Substitutions in an antibody Fv against a bacterial glycosyl transferase family protein

The target is a bacterial glycosyl transferase family protein: MNIEKKDYLVSIIMPCFNSEKYISEAIESVLKQTYSNFELIIIDDNSTDSTLKIINSFRDNRITIISFDENQGAGVARNKGIEVANGRFIAFLDSDDLWSKNKLEAQIKFMLDNNYHLTYSYYQCFDKKWN

The starting Fv, with heavy (HC) and light (LC) chains each numbered sequentially, is: VH: EVQLVESGGGLIQPGGSLRLSCAASGLPFSAPNMSWVRQAPGKGLEWVSVILRNGNTYYADSVKGRFTISRDNSKNTLYLQMNSLRAEDTAVYYCARLVFFSASWGQGTLVTVSS VL: DIQMTQSPSSLSASVGDRVTITCQASQDIFIFLNWYQQKPGKAPKLLIYDASSLQTGVPSRFSGSGSGTDFTFTISSLQPEDIATYYCQQDDDYPLTFGQGTRLEIK

Predicted structure:
């Protein structure tokens, strides 16, 4: 099996809280990925700054925004992202972090080319168990 | 927790039409990928259709051109419009959220196509 | 379409027996194969995803293995509550497809 046979959907989960200084660059680093078959799921943990306004300014149909009505912490936000994810692969990006433009392409190739039974199960299964 | 409840099944004549509904709860406002799966009495499972978050739809060959999947996100409801029904469409119809690591299924609604 | 051929179609075994069901895909599906249990009048229940990953809350006597085209489902020690029909299902590509099912009964 290789990525050329099927274009797998990746769910990118981005929890954020009061990230107005960083969130725009984090989102842009995702939108510029060479691997384009993704959904970006942004979980706003009830930000009180301009974070949500900045997120809503993006016009890309691959973005899904979920806003909590109270702060519940990064673990709860990540679990919510996993719950609503549709992708074959799940990836996490903190709202104050950046990806290189080929991050997804390289990581998917690595998972499929190497010991994919162990590595693949780790990425797909174990992240939904964190708090 | 995802909860799914189907309705709209019943007895219909061949060539008739029926619309199934699936009320969903525990899902975000932006609806996830949703599927219909059917099971003829005493037979195996047959996947029927999916509607993706982006609105794209896919169908089993056995129902293409006759069935239309749709959703209303404001009502959090999934639909299956079934036209030109045939005896072989007789089945319990399930709505389901099928992801690789998890599956949520409704209780099913029976559609009987008989003269 | 990806055809799933499941074997055997029915099986009788005694409590405590090791039970094996196989599933063959008509093309390479990597590990994207699920196993479902269905009891009469109920919706299917997911037991195993991605060929070998056990769903939360499923007893450890259930296991799966395989990749590519050949997959195996095993119950290590059959229990009375395991009476059901078992289905393999590929989710590599649309249309999603199921095996024909294996009806499991206790002797």
């Amino acid at each position: 099996m290789n990525i050329e046979k099927k274009d797998y959907l990746v769910s990118i989960i981005m929890p954020c809280f009061n990230s107005e200084k960083y969130i725009s660059e984090a989102i842009e680093s995702v939108l510029k990925q060479t691997y384009s078959n993704f959904e970006l799921i942004i979980i706003d943990d009830n930000s009180t700054d301009s974070t949500l306004k900045i997120i809503n300014s993006f016009r890309d149909n691959r973005i899904t925004i979920i806003s909590f009505d109270e702060n519940q912490g990064a673990g709860v936000a990540r679990n919510k992202g996993i719950e609503v994810a549709n992708g074959r692969f799940i990836a996490f990006l903190d709202s104050d972090d950046l990806w290189s433009k080929n991050k997804l392409e390289a990581q998917i190739k690595f998972m499929l080319d190497n010991n994919y039974h162990l590595t693949y199960s780790y990425y797909q299964c174990f992240d939904k168990k964190w708090n | 927790e995802v909860q799914l409840v189907e309705s709209g099944g019943g007895l219909i004549q061949p060539g008739g039409s029926l619309r199934l509904s699936c009320a969903a709860s525990g899902l975000p406002f932006s609806a996830p990928n949703m599927s219909w799966v059917r099971q003829a009495p005493g037979k195996g499972l047959e996947w029927v259709s999916v509607i993706l978050r982006n609105g794209n739809t896919y169908y089993a060959d056995s129902v293409k051109g006759r069935f239309t999947i749709s959703r209303d996100n404001s009502k959090n409801t999934l639909y299956l419009q079934m036209n030109s029904l045939r005896a072989e469409d007789t089945a319990v119809y399930y709505c389901a959220r099928l992801v690789f690591f998890s599956a949520s299924w409704g209780q099913g609604t029976l559609v009987t196509v008989s003269s | 379409d990806i055809q799933m051929t499941q074997s055997p179609s029915s099986l009788s075994a005694s409590v405590g027996d090791r039970v094996t069901i196989t599933c063959q895909a008509s093309q390479d599906i990597f590990i994207f194969l699920n196993w479902y249990q269905q009891k009469p009048g109920k919706a299917p229940k997911l037991l195993i995803y991605d060929a070998s990953s056990l769903q939360t809350g499923v007893p450890s006597r259930f296991s799966g293995s395989g990749s590519g085209t050949d997959f195996t489902f095993t119950i290590s020690s059959l229990q009375p509550e395991d009476i059901a029909t078992y289905y393999c299902q590929q989710d590599d590509d649309y249309p999603l497809t199921f095996g024909q099912g294996t009806r499991l009964e206790i002797k």

All structures and binding outcomes here are computed by a model, not measured.

The first variant pairs HC V99H with LC F32E. The valine only grazes target A85 and N86, while the phenylalanine rests against target Y8 and R88. The variant is predicted to bind more weakly than the starting design. It has no reliable pose, and either substitution could be responsible.

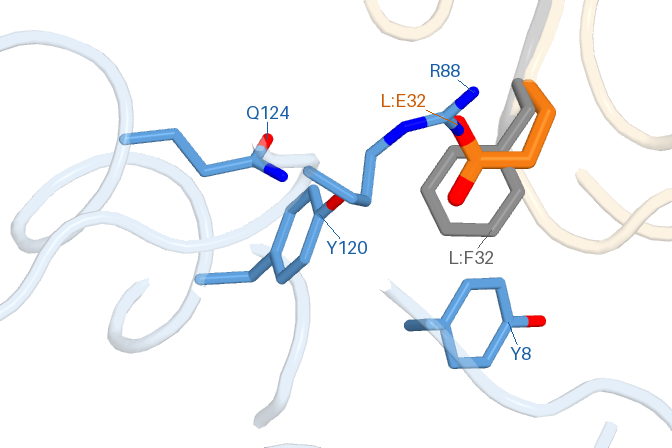
LC F32E is laid onto the earlier pose near target Y8 and R88, with the old side chain gray, the new one orange and target residues blue. Each close-up shows one of several predicted models, with close polar atoms joined by dashes; some don't hold up in repeat predictions, and the text doesn't count them.

LC D91W replaces an aspartate that makes a salt bridge and a backbone hydrogen bond with target R88. Swapping in tryptophan is expected to leave the Fv a weaker binder. The model cannot place it with confidence, but losing the charge opposite the arginine is a plausible cause.

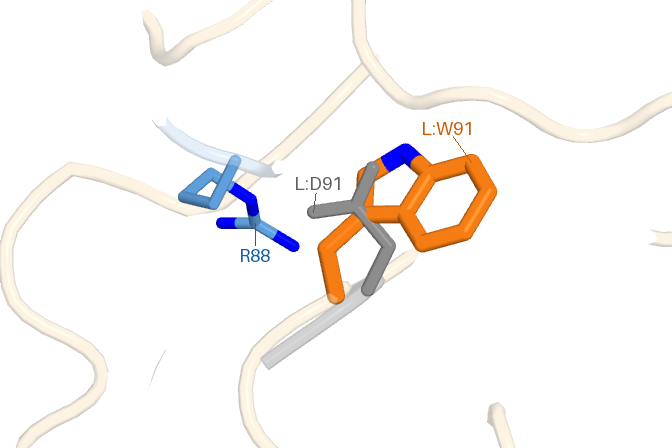
LC D91W is overlaid on the earlier pose beside target R88.

HC R53M changes a CDR-H2 arginine that forms a salt bridge with target E39. The model suggests that this hinders recognition. The pose is uncertain, though methionine presumably offers the carboxylate no useful polar partner.

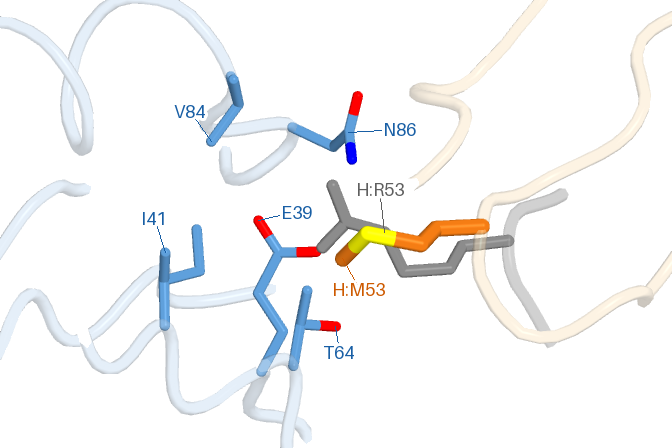
HC R53M is shown with target E39, T64 and N86.

LC D91G removes the side chain that pairs with target R88. With glycine here, predicted binding is diminished, and no dependable pose emerges. Since both a bulky residue and a tiny one fall short, the missing carboxylate is a likelier explanation than size.

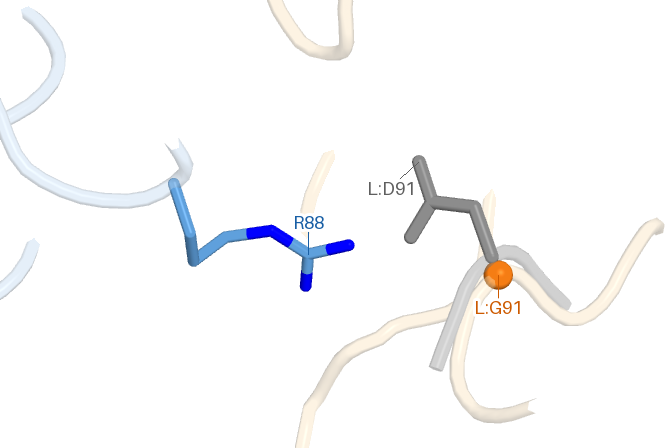
LC D91G is superimposed on the earlier pose next to target R88.

Next come HC N33S and LC F30P. The asparagine lies against target N86 and makes a backbone hydrogen bond to it, and the phenylalanine touches target M1 and L112. The model expects binding to fall. Without a trustworthy pose, the contacts cannot explain why.

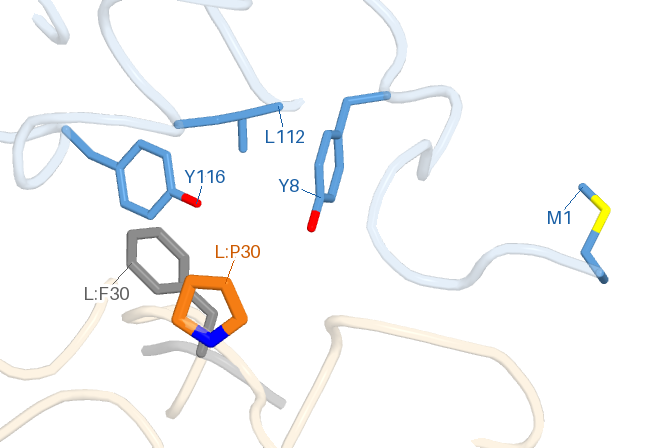
LC F30P appears with target M1, Y8 and L112.

HC R53N puts a short, neutral amide in place of the arginine paired with target E39. The variant is predicted to outbind the starting design and becomes the best design so far. The asparagine hydrogen bonds to target E39, the pose shifts, and LC F30 leaves target L112. Taken with the methionine result, this suggests that the position needs a hydrogen bond donor more than a positive charge.

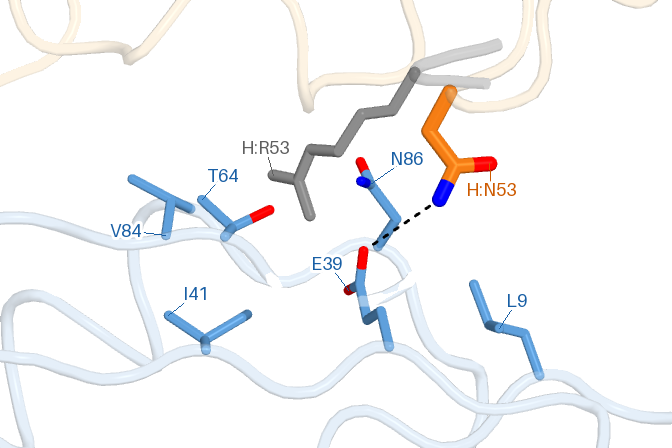
HC R53N is shown with target E39, T64 and N86.

On that background, LC F32L is combined with LC D50Q. The phenylalanine contacts target Y8 and R88, while the aspartate just brushes target R88 and Y120. Against the best design so far, the variant is predicted to bind far more weakly and has no settled pose. Altered packing or lost negative charge near target R88 could contribute, but the two cannot be separated.

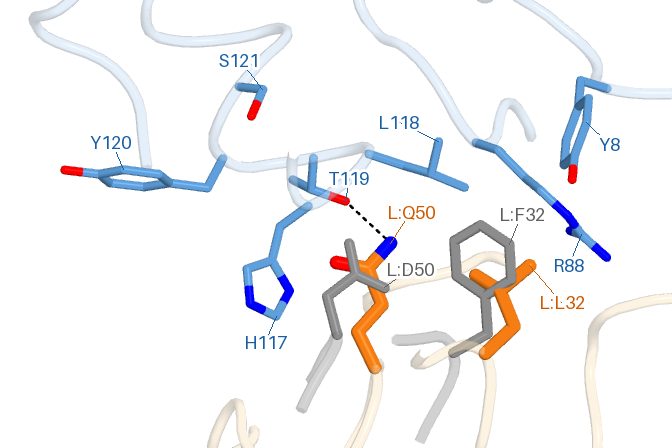
LC D50Q and LC F32L are drawn with target Y8, R88, H117 and Y120.

HC N33T and LC D50S change the asparagine lying against target N86 and that same lightly engaged aspartate. The pair is expected to make the Fv a weaker binder. Threonine keeps the asparagine's contacts, serine skims target H117 and L118, and HC N53 now reaches target N86. Little is visibly lost, so the contacts do not explain the decline, although an acid near target R88 is again gone.

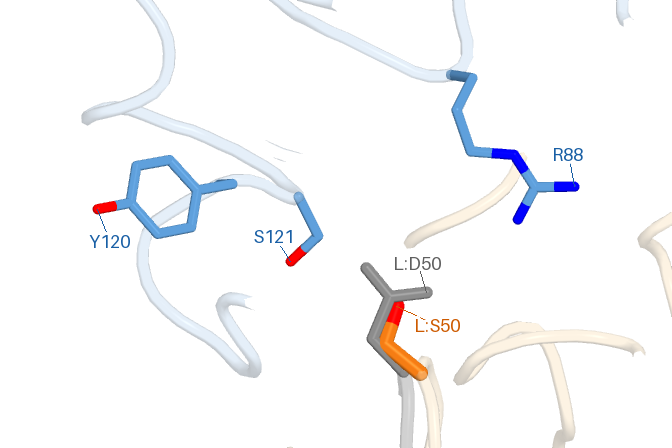
LC D50S is shown near target R88, Y120 and S121.

HC R97L replaces a CDR-H3 arginine that leans on target V84 and hydrogen bonds to target N86 and the backbone of target V84 and A85. The model suggests that this severely hinders recognition, and it finds no reliable pose. A leucine side chain cannot donate hydrogen bonds, so the loop probably loses an anchor at the end of the target helix.

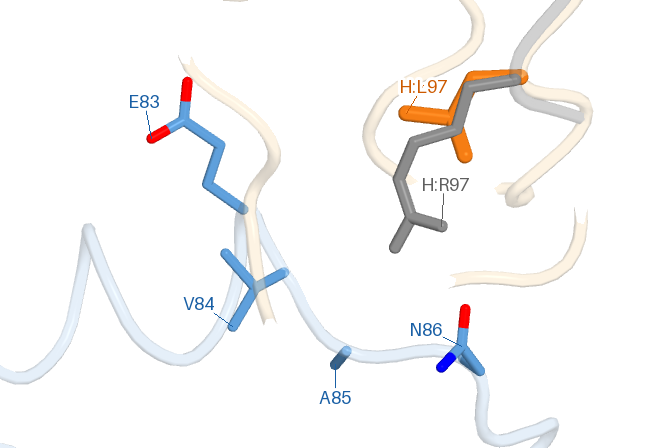
HC R97L is laid onto the earlier pose with target E83, V84, A85 and N86.

LC F32G and LC D91F alter both the ring against target Y8 and R88 and the aspartate paired with that arginine. In their presence, computed binding is greatly diminished. The pose is unresolved. The result fits the earlier losses of LC D91, though the glycine may contribute too.

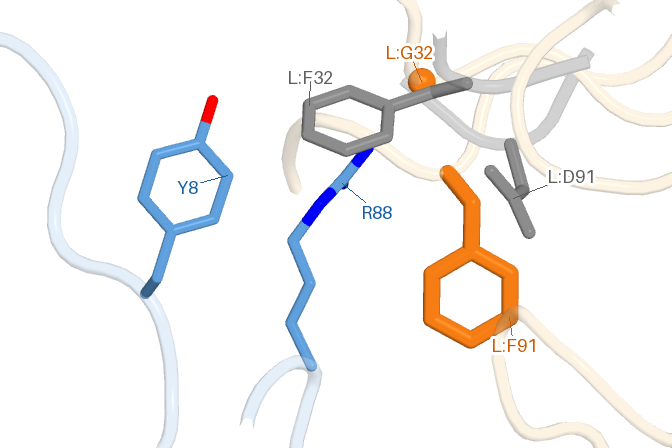
LC F32G and LC D91F appear beside target Y8 and R88.

HC P32L changes a CDR-H1 proline that scarcely reaches target N86. The model expects binding to rise sharply, and the substitution joins HC R53N in the best design so far. Leucine settles against target V84, as does HC A31, while HC L27 meets target E83 and LC D92 hydrogen bonds to target Y8. Hydrogen bonds from HC G26 to target K80 and from HC R97 to target N86 disappear, along with the contact of HC F100 with target G87. Better hydrophobic packing around the valine probably outweighs these losses, perhaps helped by freeing the backbone from proline.

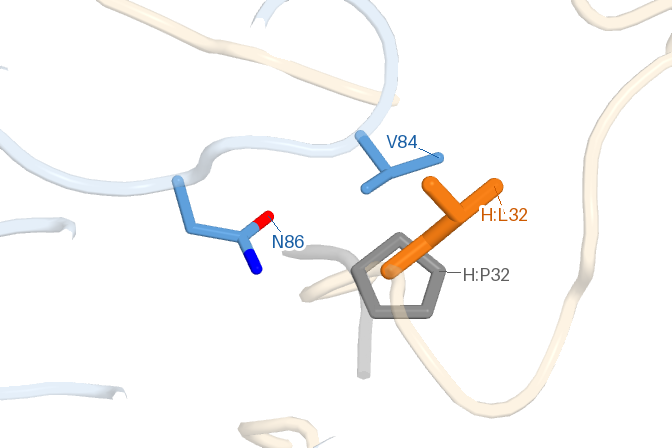
HC P32L is shown with target V84 and N86.

LC D50N and LC D91N convert two aspartates to amides; at this stage, both acids form salt bridges with target R88. The variant is predicted to underperform the best design so far. LC N91 keeps the backbone hydrogen bond, but the salt bridges vanish and LC N50 only grazes target H117. The pose shifts, and LC D92 and LC D93 lose polar contacts with target K6, although HC F100 and LC F30 gain packing. Because the side chains hardly change in size, charge is the likely issue.

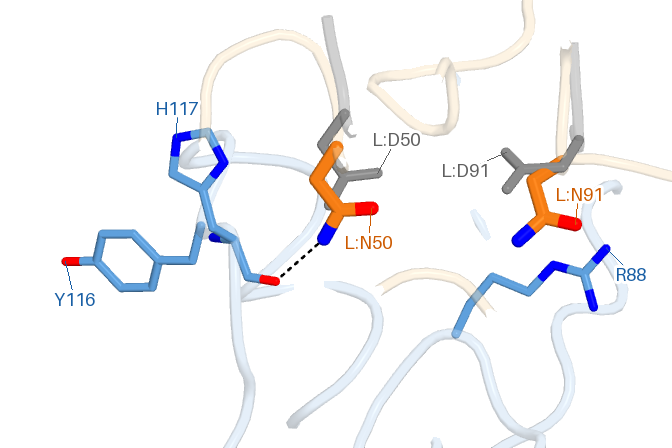
LC D50N and LC D91N are drawn with target R88, Y116 and H117.

HC P28E comes together with LC F32A. The proline sits against target I66 and V84, and the phenylalanine against target Y8 and R88. This variant is predicted to bind more tightly than the best design so far, and both substitutions are carried forward. Glutamate keeps contact with target I66 and lies along target K80, forming a salt bridge. Alanine retains little of the ring's contact, but LC F30 now rests on target Y8 and L112. Target K6 gains a backbone hydrogen bond with LC D28 while losing one with LC D92 and its salt bridge with LC D93, and HC R97 loses its bond to the target V84 backbone. The new charge pair and the light chain repacking may both help; neither substitution is tested alone.

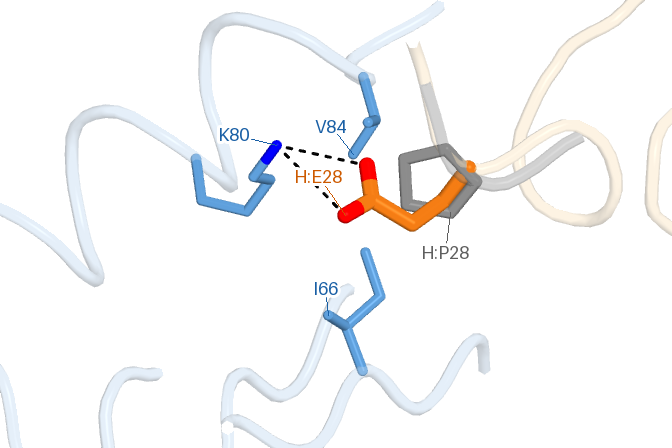
HC P28E is shown with target I66, K80 and V84.

HC L32W enlarges the leucine resting on target V84. Swapping in tryptophan is expected to leave a much weaker binder. No convincing pose results, and the indole may simply be too large for the space.

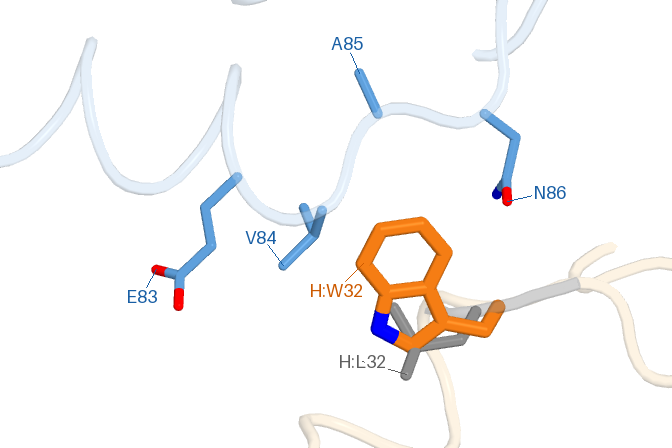
HC L32W appears with target E83, V84, A85 and N86.

HC L32F and HC F100W change that same leucine and the CDR-H3 phenylalanine lying against target R88. The model suggests that the pair hinders recognition. HC F32 still touches target V84, while tryptophan hydrogen bonds to the target G87 backbone and spreads over target G87, R88, L118 and T119. However, HC L27 leaves target E83, and HC E28 trades packing against target K80 for target V84. Extra bulk may be displacing CDR-H1, though either substitution could carry the cost.

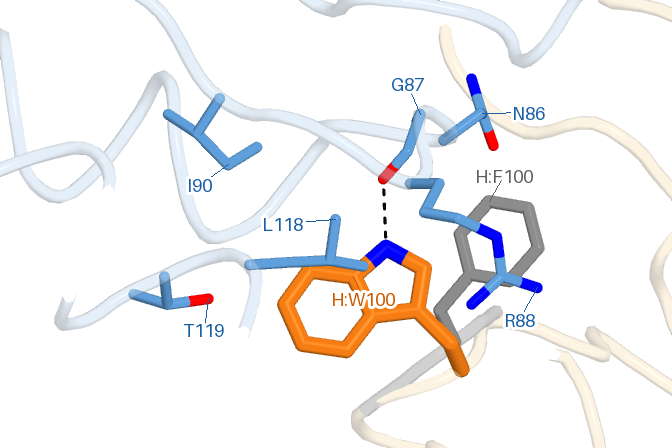
HC F100W is drawn with target G87, R88, L118 and T119.

HC A31K lengthens an alanine that touches target V84 and makes a backbone hydrogen bond to target N86. With lysine present, modelled binding is greatly diminished. The backbone bond survives, but the side chain lies against target T64 and I66 instead. Despite some new packing elsewhere, HC L27, HC E28 and HC N54 lose their packing against target E83, K80 and N61, respectively. A long, charged residue probably disturbs how this loop sits on the helix.

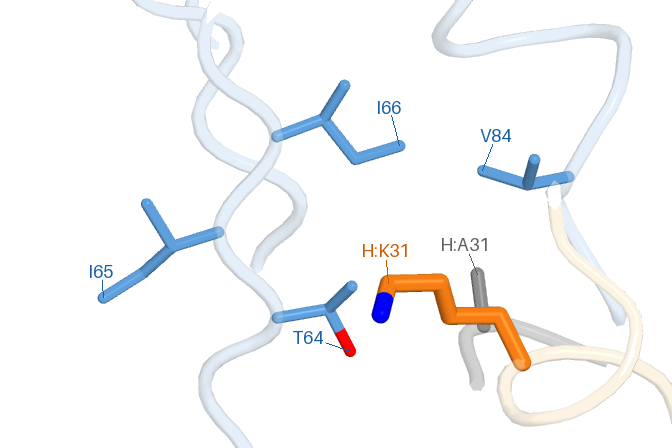
HC A31K is shown with target T64, I66 and V84.

The best design overall carries HC P28E, HC P32L, HC R53N and LC F32A. It has a confidently modelled interface and is predicted to bind far better than the start. Its sequence is: VH: EVQLVESGGGLIQPGGSLRLSCAASGLEFSALNMSWVRQAPGKGLEWVSVILNNGNTYYADSVKGRFTISRDNSKNTLYLQMNSLRAEDTAVYYCARLVFFSASWGQGTLVTVSS VL: DIQMTQSPSSLSASVGDRVTITCQASQDIFIALNWYQQKPGKAPKLLIYDASSLQTGVPSRFSGSGSGTDFTFTISSLQPEDIATYYCQQDDDYPLTFGQGTRLEIK

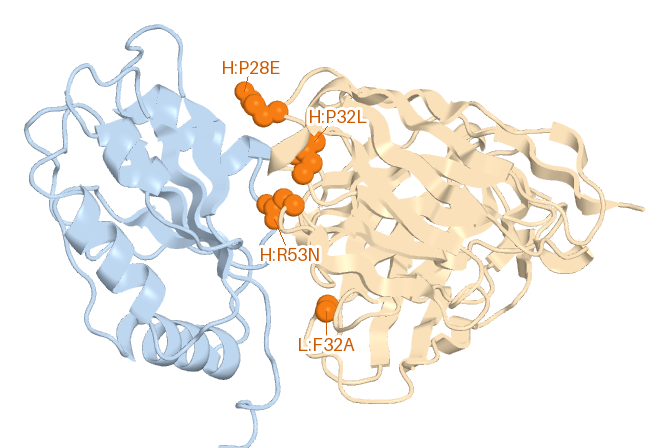
The final complex shows the target in pale blue and the binder in pale orange, with side chains that differ from the start as orange spheres.

The predictions favor a close fit of CDR-H1 against the target helix bearing K80, E83 and V84. That means a small residue at HC 31, a medium hydrophobic one such as leucine at HC 32, and probably glutamate at HC 28 facing target K80. They also favor arginine at HC 97, bonding to the backbone at the helix end, and a hydrogen bond donor at HC 53 for target E39, with asparagine the best of those tried.

On the light chain, they favor negative charge around target R88, most clearly at LC 91 and probably at LC 50, which changes only in paired substitutions. LC 32 need not be aromatic, at least alongside HC P28E, where LC F30 covers target Y8 and L112. The changes to avoid are removing those light chain acids, putting hydrophobic residues in place of the polar ones at HC 53 and HC 97, and crowding HC 31 or HC 32. A larger side chain can make new contacts and still lower predicted binding.